Client: The site on this bacterial PilZ domain-containing protein sets methionine, proline and phenylalanine beside several arginines, so a binder faces both greasy and charged surface. Mine is a nanobody, with both chains numbered sequentially.

Target: MVETRNAPRVRTAMPAHIERAGKKITCMIRDISTSGAALQFFDGTDRIPASFDLIIPEHGLKLSCRVAWRAPFRMGVMFL

Starting nanobody: QVQLQESGGGLVQPGGSLRLSCAASGFTFSSYVMSWVRQAPEKGLEWVSTISSSGSYTYYKDSVKGRFTVSRDNAKNTLYLQMNSLKPEDAAQYYCARISEDDDVDDRDFYDLRGQGTQVTVSS

Predicted starting complex, target first:
Amino acid sequence: MVETRNAPRVRTAMPAHIERAGKKITCMIRDISTSGAALQFFDGTDRIPASFDLIIPEHGLKLSCRVAWRAPFRMGVMFL
Amino acid sequence: QVQLQESGGGLVQPGGSLRLSCAASGFTFSSYVMSWVRQAPEKGLEWVSTISSSGSYTYYKDSVKGRFTVSRDNAKNTLYLQMNSLKPEDAAQYYCARISEDDDVDDRDFYDLRGQGTQVTVSS
């Protein structure tokens, strides 16, 4: 059982995407916890909105996210 | 000897097709998310396509969607890119690339391994 007091981030390389204006914006999940994730984007982050739904097909998940921090090709998100 | 080796490039006319292959060795290929990337002269590296470790989920740059198909055969340790309806703007050196698994939130490279590439040339 994962430590629940400070739920550790699980390192991973999972493909995921954001759907916006009928297009998929592809990213990689680099780590994930119960409260958030670190994401890496292939085409940069400057056009990614501050809130979005993250779709993780391998787990059948759609998670509402708010951007916590933004770097040119990386971002941290909090799950709502 | 961890390596990736691309093949299948060549000269093709606009509207033509090519199938690229990438042979992986020295690592557990089926555990890695893989990408195709390309580089044209005087340009940076451009992402083309990504495929999940199982092969079940594929992703494409918008400009190639509907024309290119990425696939993998984990039993043969091989990644493929079927390229149809080729355009002059697709001409580039194409690389298969392994997505790094051991990268925390820092700004390290997206890819931790790529081959020497294979040249795709589209004549006008």

Consultant: The nanobody meets the greasy patch largely with its framework and its first two binding loops, CDR1 and CDR2, while an acidic CDR3 faces the arginines. All structures and binding outcomes here are computed, not measured.

Client: The first step is F110W in CDR3, where phenylalanine rests against target Q40, F41 and F42. Is the variant predicted to be a poorer binder than the start?

Consultant: Yes, a poorer one. No reliable pose emerges, so I can only infer that the larger ring fits badly.

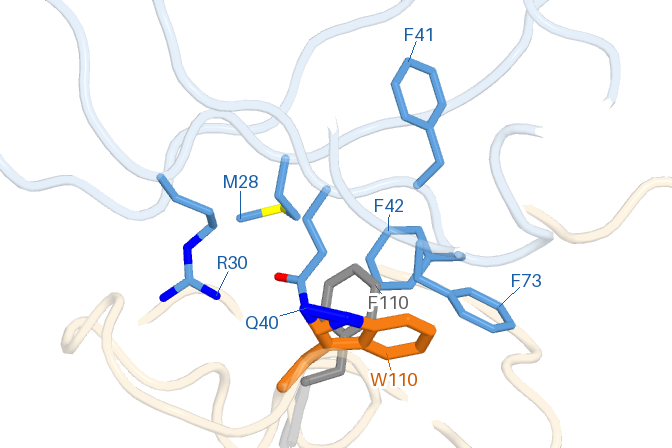
F110W, with the old side chain gray, the new one orange and target residues including Q40, F41 and F42 blue. Only one of the repeated predictions is pictured each time, with dashes for its possible hydrogen bonds; a bond that most other predictions lack is treated as absent in the text.

Client: The backbone of CDR3's S100 hydrogen-bonds to target R30. Does S100V weaken or strengthen binding?

Consultant: It weakens predicted binding and leaves the pose uncertain. Branched valine may disturb the loop shape behind that bond.

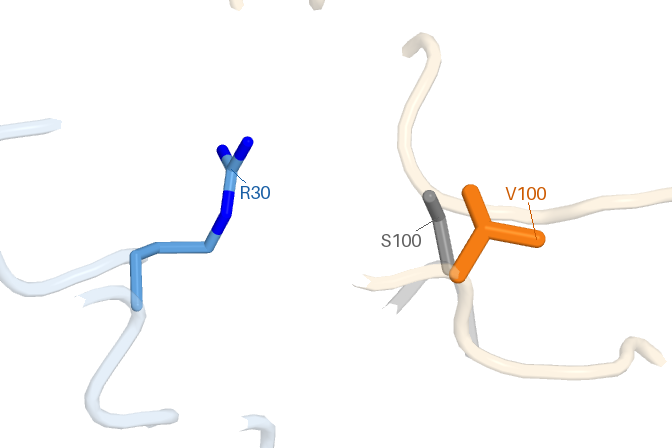
S100V beside target R30.

Client: R108 in CDR3 grazes target Q40 and R74. Is it fair to say R108D outperforms the start?

Consultant: No, they are predicted to be on par, so the start stays. D108 has no lasting contact, though binder D103 gains a salt bridge to target R11 and a backbone hydrogen bond to R74.

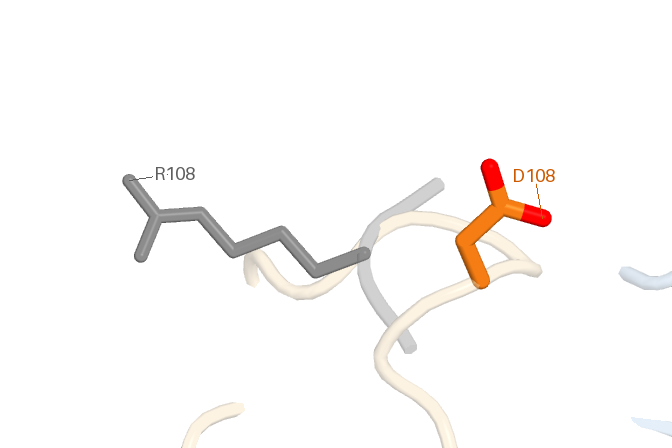
R108D, with the old binder overlaid on the new pose.

Client: Its neighbor D107 only brushes target R74. Is D107S a poorer binder?

Consultant: Yes, far poorer in the prediction, with no dependable pose. So faint a contact doesn't explain that; perhaps the aspartate supports the loop's shape or its attraction to the arginines.

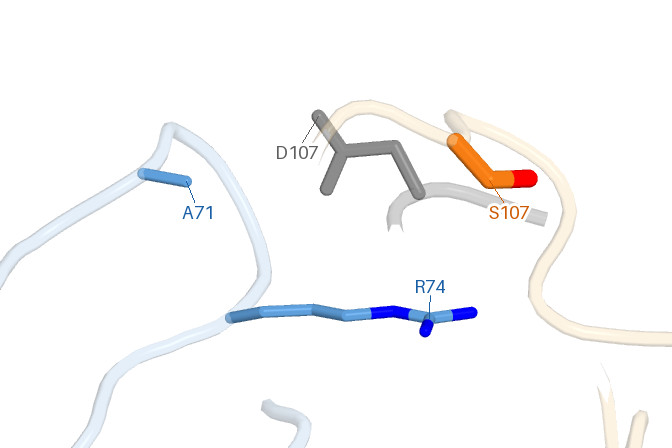
D107S near target A71 and R74.

Client: D106, also in CDR3, has no stable target contact. Does D106G weaken or strengthen binding?

Consultant: It strengthens predicted binding and becomes the current lead. Glycine makes no stable contact either, so the benefit is presumably indirect, perhaps from removing a charge in an acid-crowded loop.

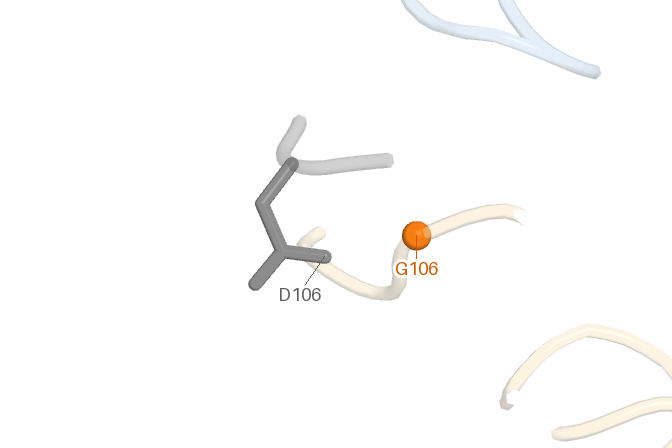
D106G, with the old binder superimposed on the new pose.

Client: In CDR2, Y59 lies against target P15, T26, M28 and F42 and hydrogen-bonds to the A13 backbone. Does Y59W outperform the current lead?

Consultant: It is predicted to, and it is carried forward with D106G. Tryptophan keeps those packing partners, adds target C27, and hydrogen-bonds to that residue's backbone in place of A13's. Binder W47 loses contact with target D43. The broader indole ring probably covers the greasy patch better while still offering a hydrogen-bond donor.

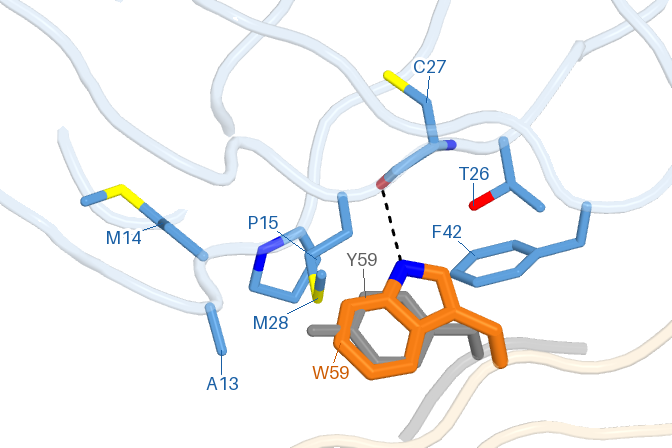
Y59W among target P15, T26, C27, M28 and F42.

Client: CDR3's D103 now forms salt bridges with target R11 and R30. Is D103Y a poorer binder than the current lead?

Consultant: No, it is modelled as equivalent, and the lead stands. Tyrosine lies against target R30 and R74, while binder D107 gains a salt bridge to R74. Together these may offset the lost charge pairs.

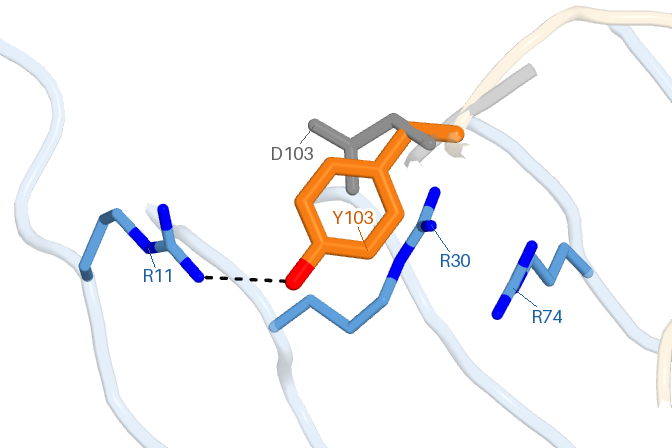
D103Y with target R11, R30 and R74.

Client: Y111 in CDR3 just reaches target F42. Does Y111L weaken or strengthen binding?

Consultant: Predicted binding weakens. Leucine holds no target contact, and binder I99 loses target F42, although binder S100 gains a backbone hydrogen bond to target R30. The tyrosine may brace nearby side chains.

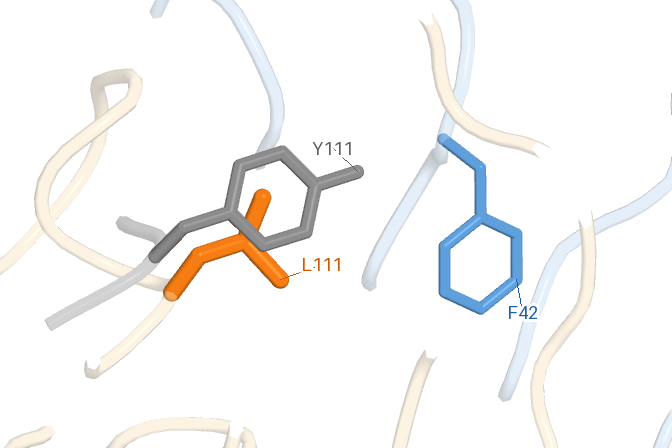
Y111L near target F42.

Client: Binder F110 now sits against target Q40, F73 and R74. Would you say F110P outperforms the current lead?

Consultant: No, its computed performance is level, so it isn't kept. Proline touches only target F73, which suggests that a large aromatic ring is dispensable here.

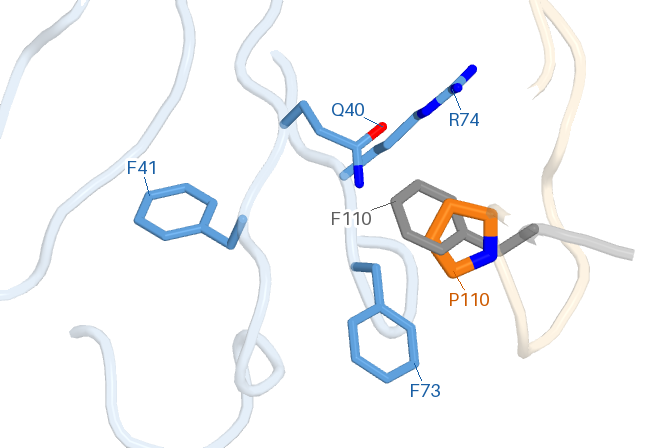
F110P with target Q40, F41, F73 and R74.

Client: CDR3's I99 leans on target F42. Is I99Y a poorer binder?

Consultant: Yes, it is predicted to be. Tyrosine reaches target A13, M28, R30 and F42 and hydrogen-bonds to R30 and Q40, but the pose shifts. Binder T50 loses target F42, and binder Y57 loses target A13 and M14, while other contacts form. Accommodating the ring seems to cost more than it earns.

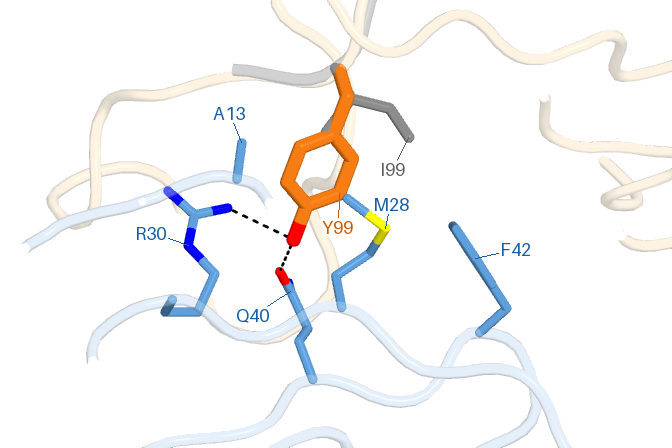
I99Y with target A13, M28, R30, Q40 and F42, the old binder overlaid on the new pose.

Client: Y57 in CDR2 covers target A13, M14, P15 and E58, with a hydrogen bond to E58. Does Y57V weaken or strengthen binding?

Consultant: It greatly weakens predicted binding. Valine retains only target P15, probably because it lacks both the ring's reach and the hydroxyl.

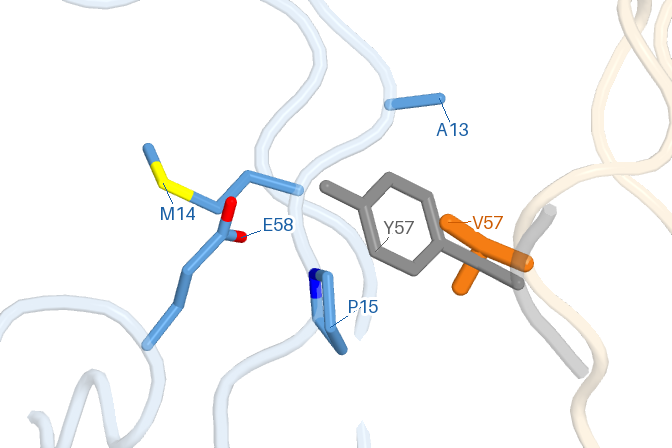
Y57V beside target A13, M14, P15 and E58.

Client: V33 in CDR1 lightly touches target M28. Does V33W outperform the current lead?

Consultant: No, it is expected to underperform. Tryptophan contacts target A7 and M28, but the nanobody moves. Despite new contacts elsewhere, binder Y57 loses target M14, P15 and its bond to E58. The bulk apparently displaces a better arrangement.

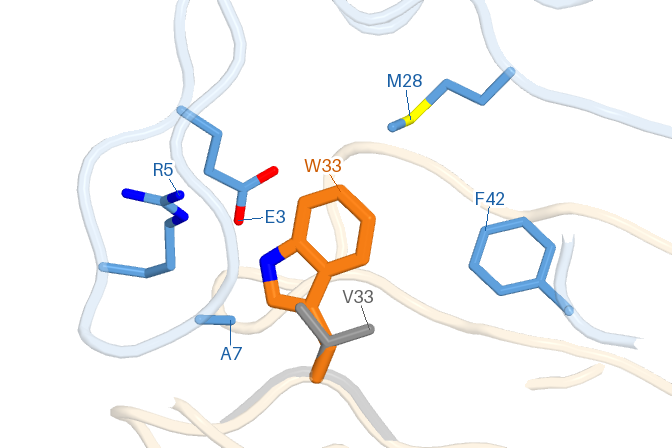
V33W with target residues including A7, M28 and F42, the old binder overlaid on the new pose.

Client: CDR2's T50 rests on target F42. Is T50F a poorer binder?

Consultant: Yes, much poorer by prediction, and no trustworthy pose is found. My inference is that a ring lacks room where binder W47 and W59 already meet target F42.

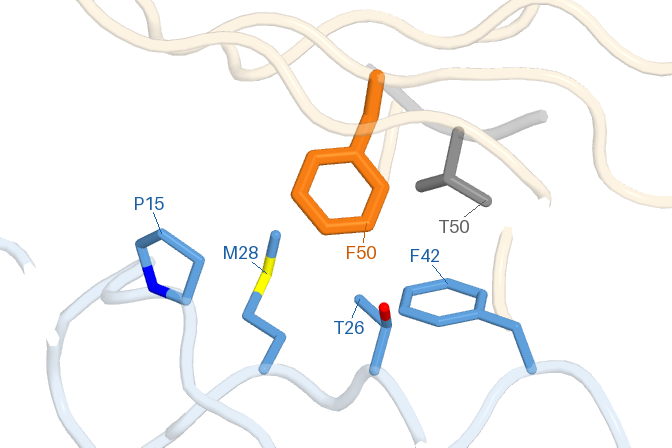
T50F near target P15, T26, M28 and F42.

Client: E101 in CDR3 hydrogen-bonds through its backbone to target R30. Does E101W weaken or strengthen binding?

Consultant: It weakens modelled binding. The bond survives, tryptophan lies against target A13 and R30, and binder S100 and D107 gain contacts, but binder I99 loses target F42. Giving up a negative charge near the arginines may outweigh the added packing.

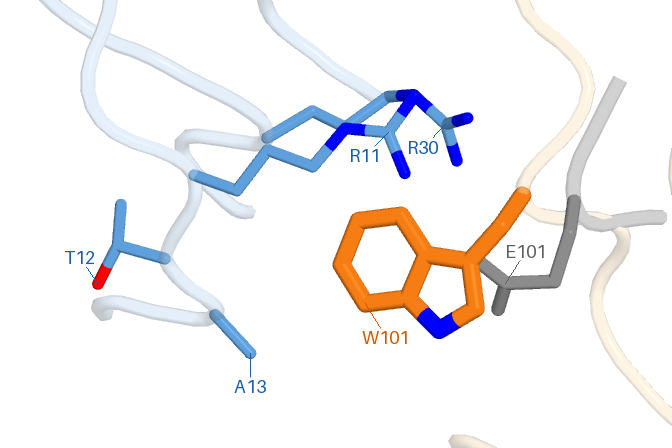
E101W with target R11, T12, A13 and R30.

Client: Back at binder F110, against target Q40, F73 and R74, does the mutation F110I outperform the current lead?

Consultant: Yes, it is predicted to, and it joins the lead. Isoleucine keeps the same partners, though binder I99 loses target F42. With tryptophan worse in the starting design and proline neutral, a compact hydrophobic group that still reaches those partners seems to fit best.

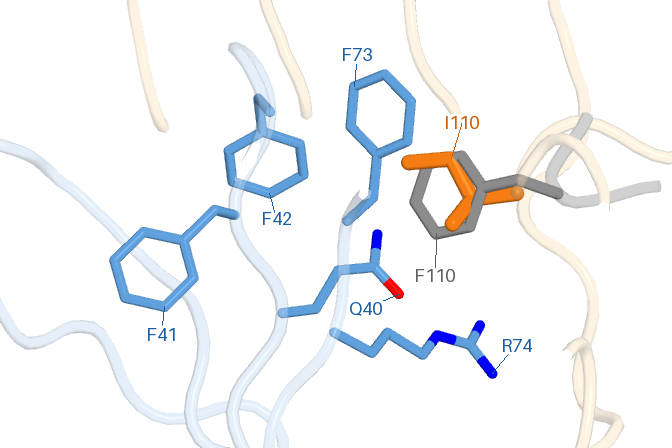
F110I among target Q40, F41, F42, F73 and R74.

Client: Binder G106 now skims target A71 and P72. Is G106A a poorer binder than the current lead?

Consultant: No, it is predicted to be equivalent, and glycine stays. Alanine has no lasting contact, while binder S100 gains a backbone hydrogen bond to target R30. The earlier gain here probably owes more to losing aspartate than to glycine's flexibility.

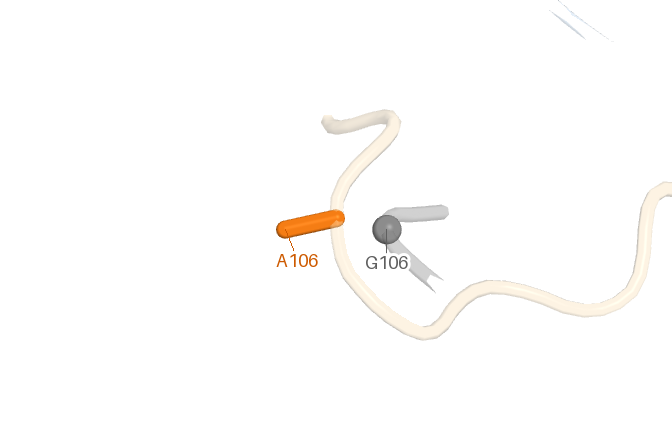
G106A in the binder's CDR3.

Client: Which design is best overall?

Consultant: The one with D106G, Y59W and F110I. It is predicted to bind far better than the start, with a confidently modelled interface.

Final nanobody: QVQLQESGGGLVQPGGSLRLSCAASGFTFSSYVMSWVRQAPEKGLEWVSTISSSGSYTWYKDSVKGRFTVSRDNAKNTLYLQMNSLKPEDAAQYYCARISEDDDVGDRDIYDLRGQGTQVTVSS

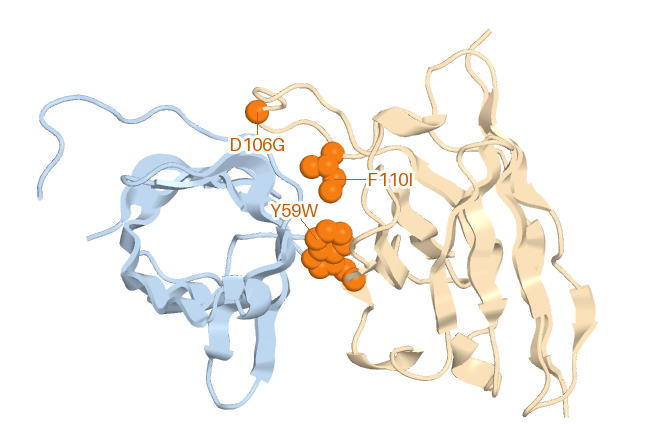
The final complex, with the target pale blue, the binder pale orange and the changes D106G, Y59W and F110I as orange spheres.

Client: What does this target want from a binder?

Consultant: On the greasy side, the predictions favor aromatics that also hydrogen-bond: binder W59 over target P15, C27, M28 and F42, and binder Y57 reaching target E58. Framework W47 adds packing on target T26 and F42, while binder V33 and T50 do better than their bulky replacements.

On the charged side, they favor an acidic CDR3, with E101 and D103 pairing with target R11, and D103 with R30 too, although tyrosine is tolerated at 103. They also favor keeping binder S100, D107 and Y111, with a small neutral residue at 106 and a compact hydrophobic one at 110.

They argue against shrinking binder Y57 or introducing larger rings at 33, 50, 99, 101 or 110. A side chain can gain contacts of its own and still lower predicted binding, so judge each mutation by the whole interface.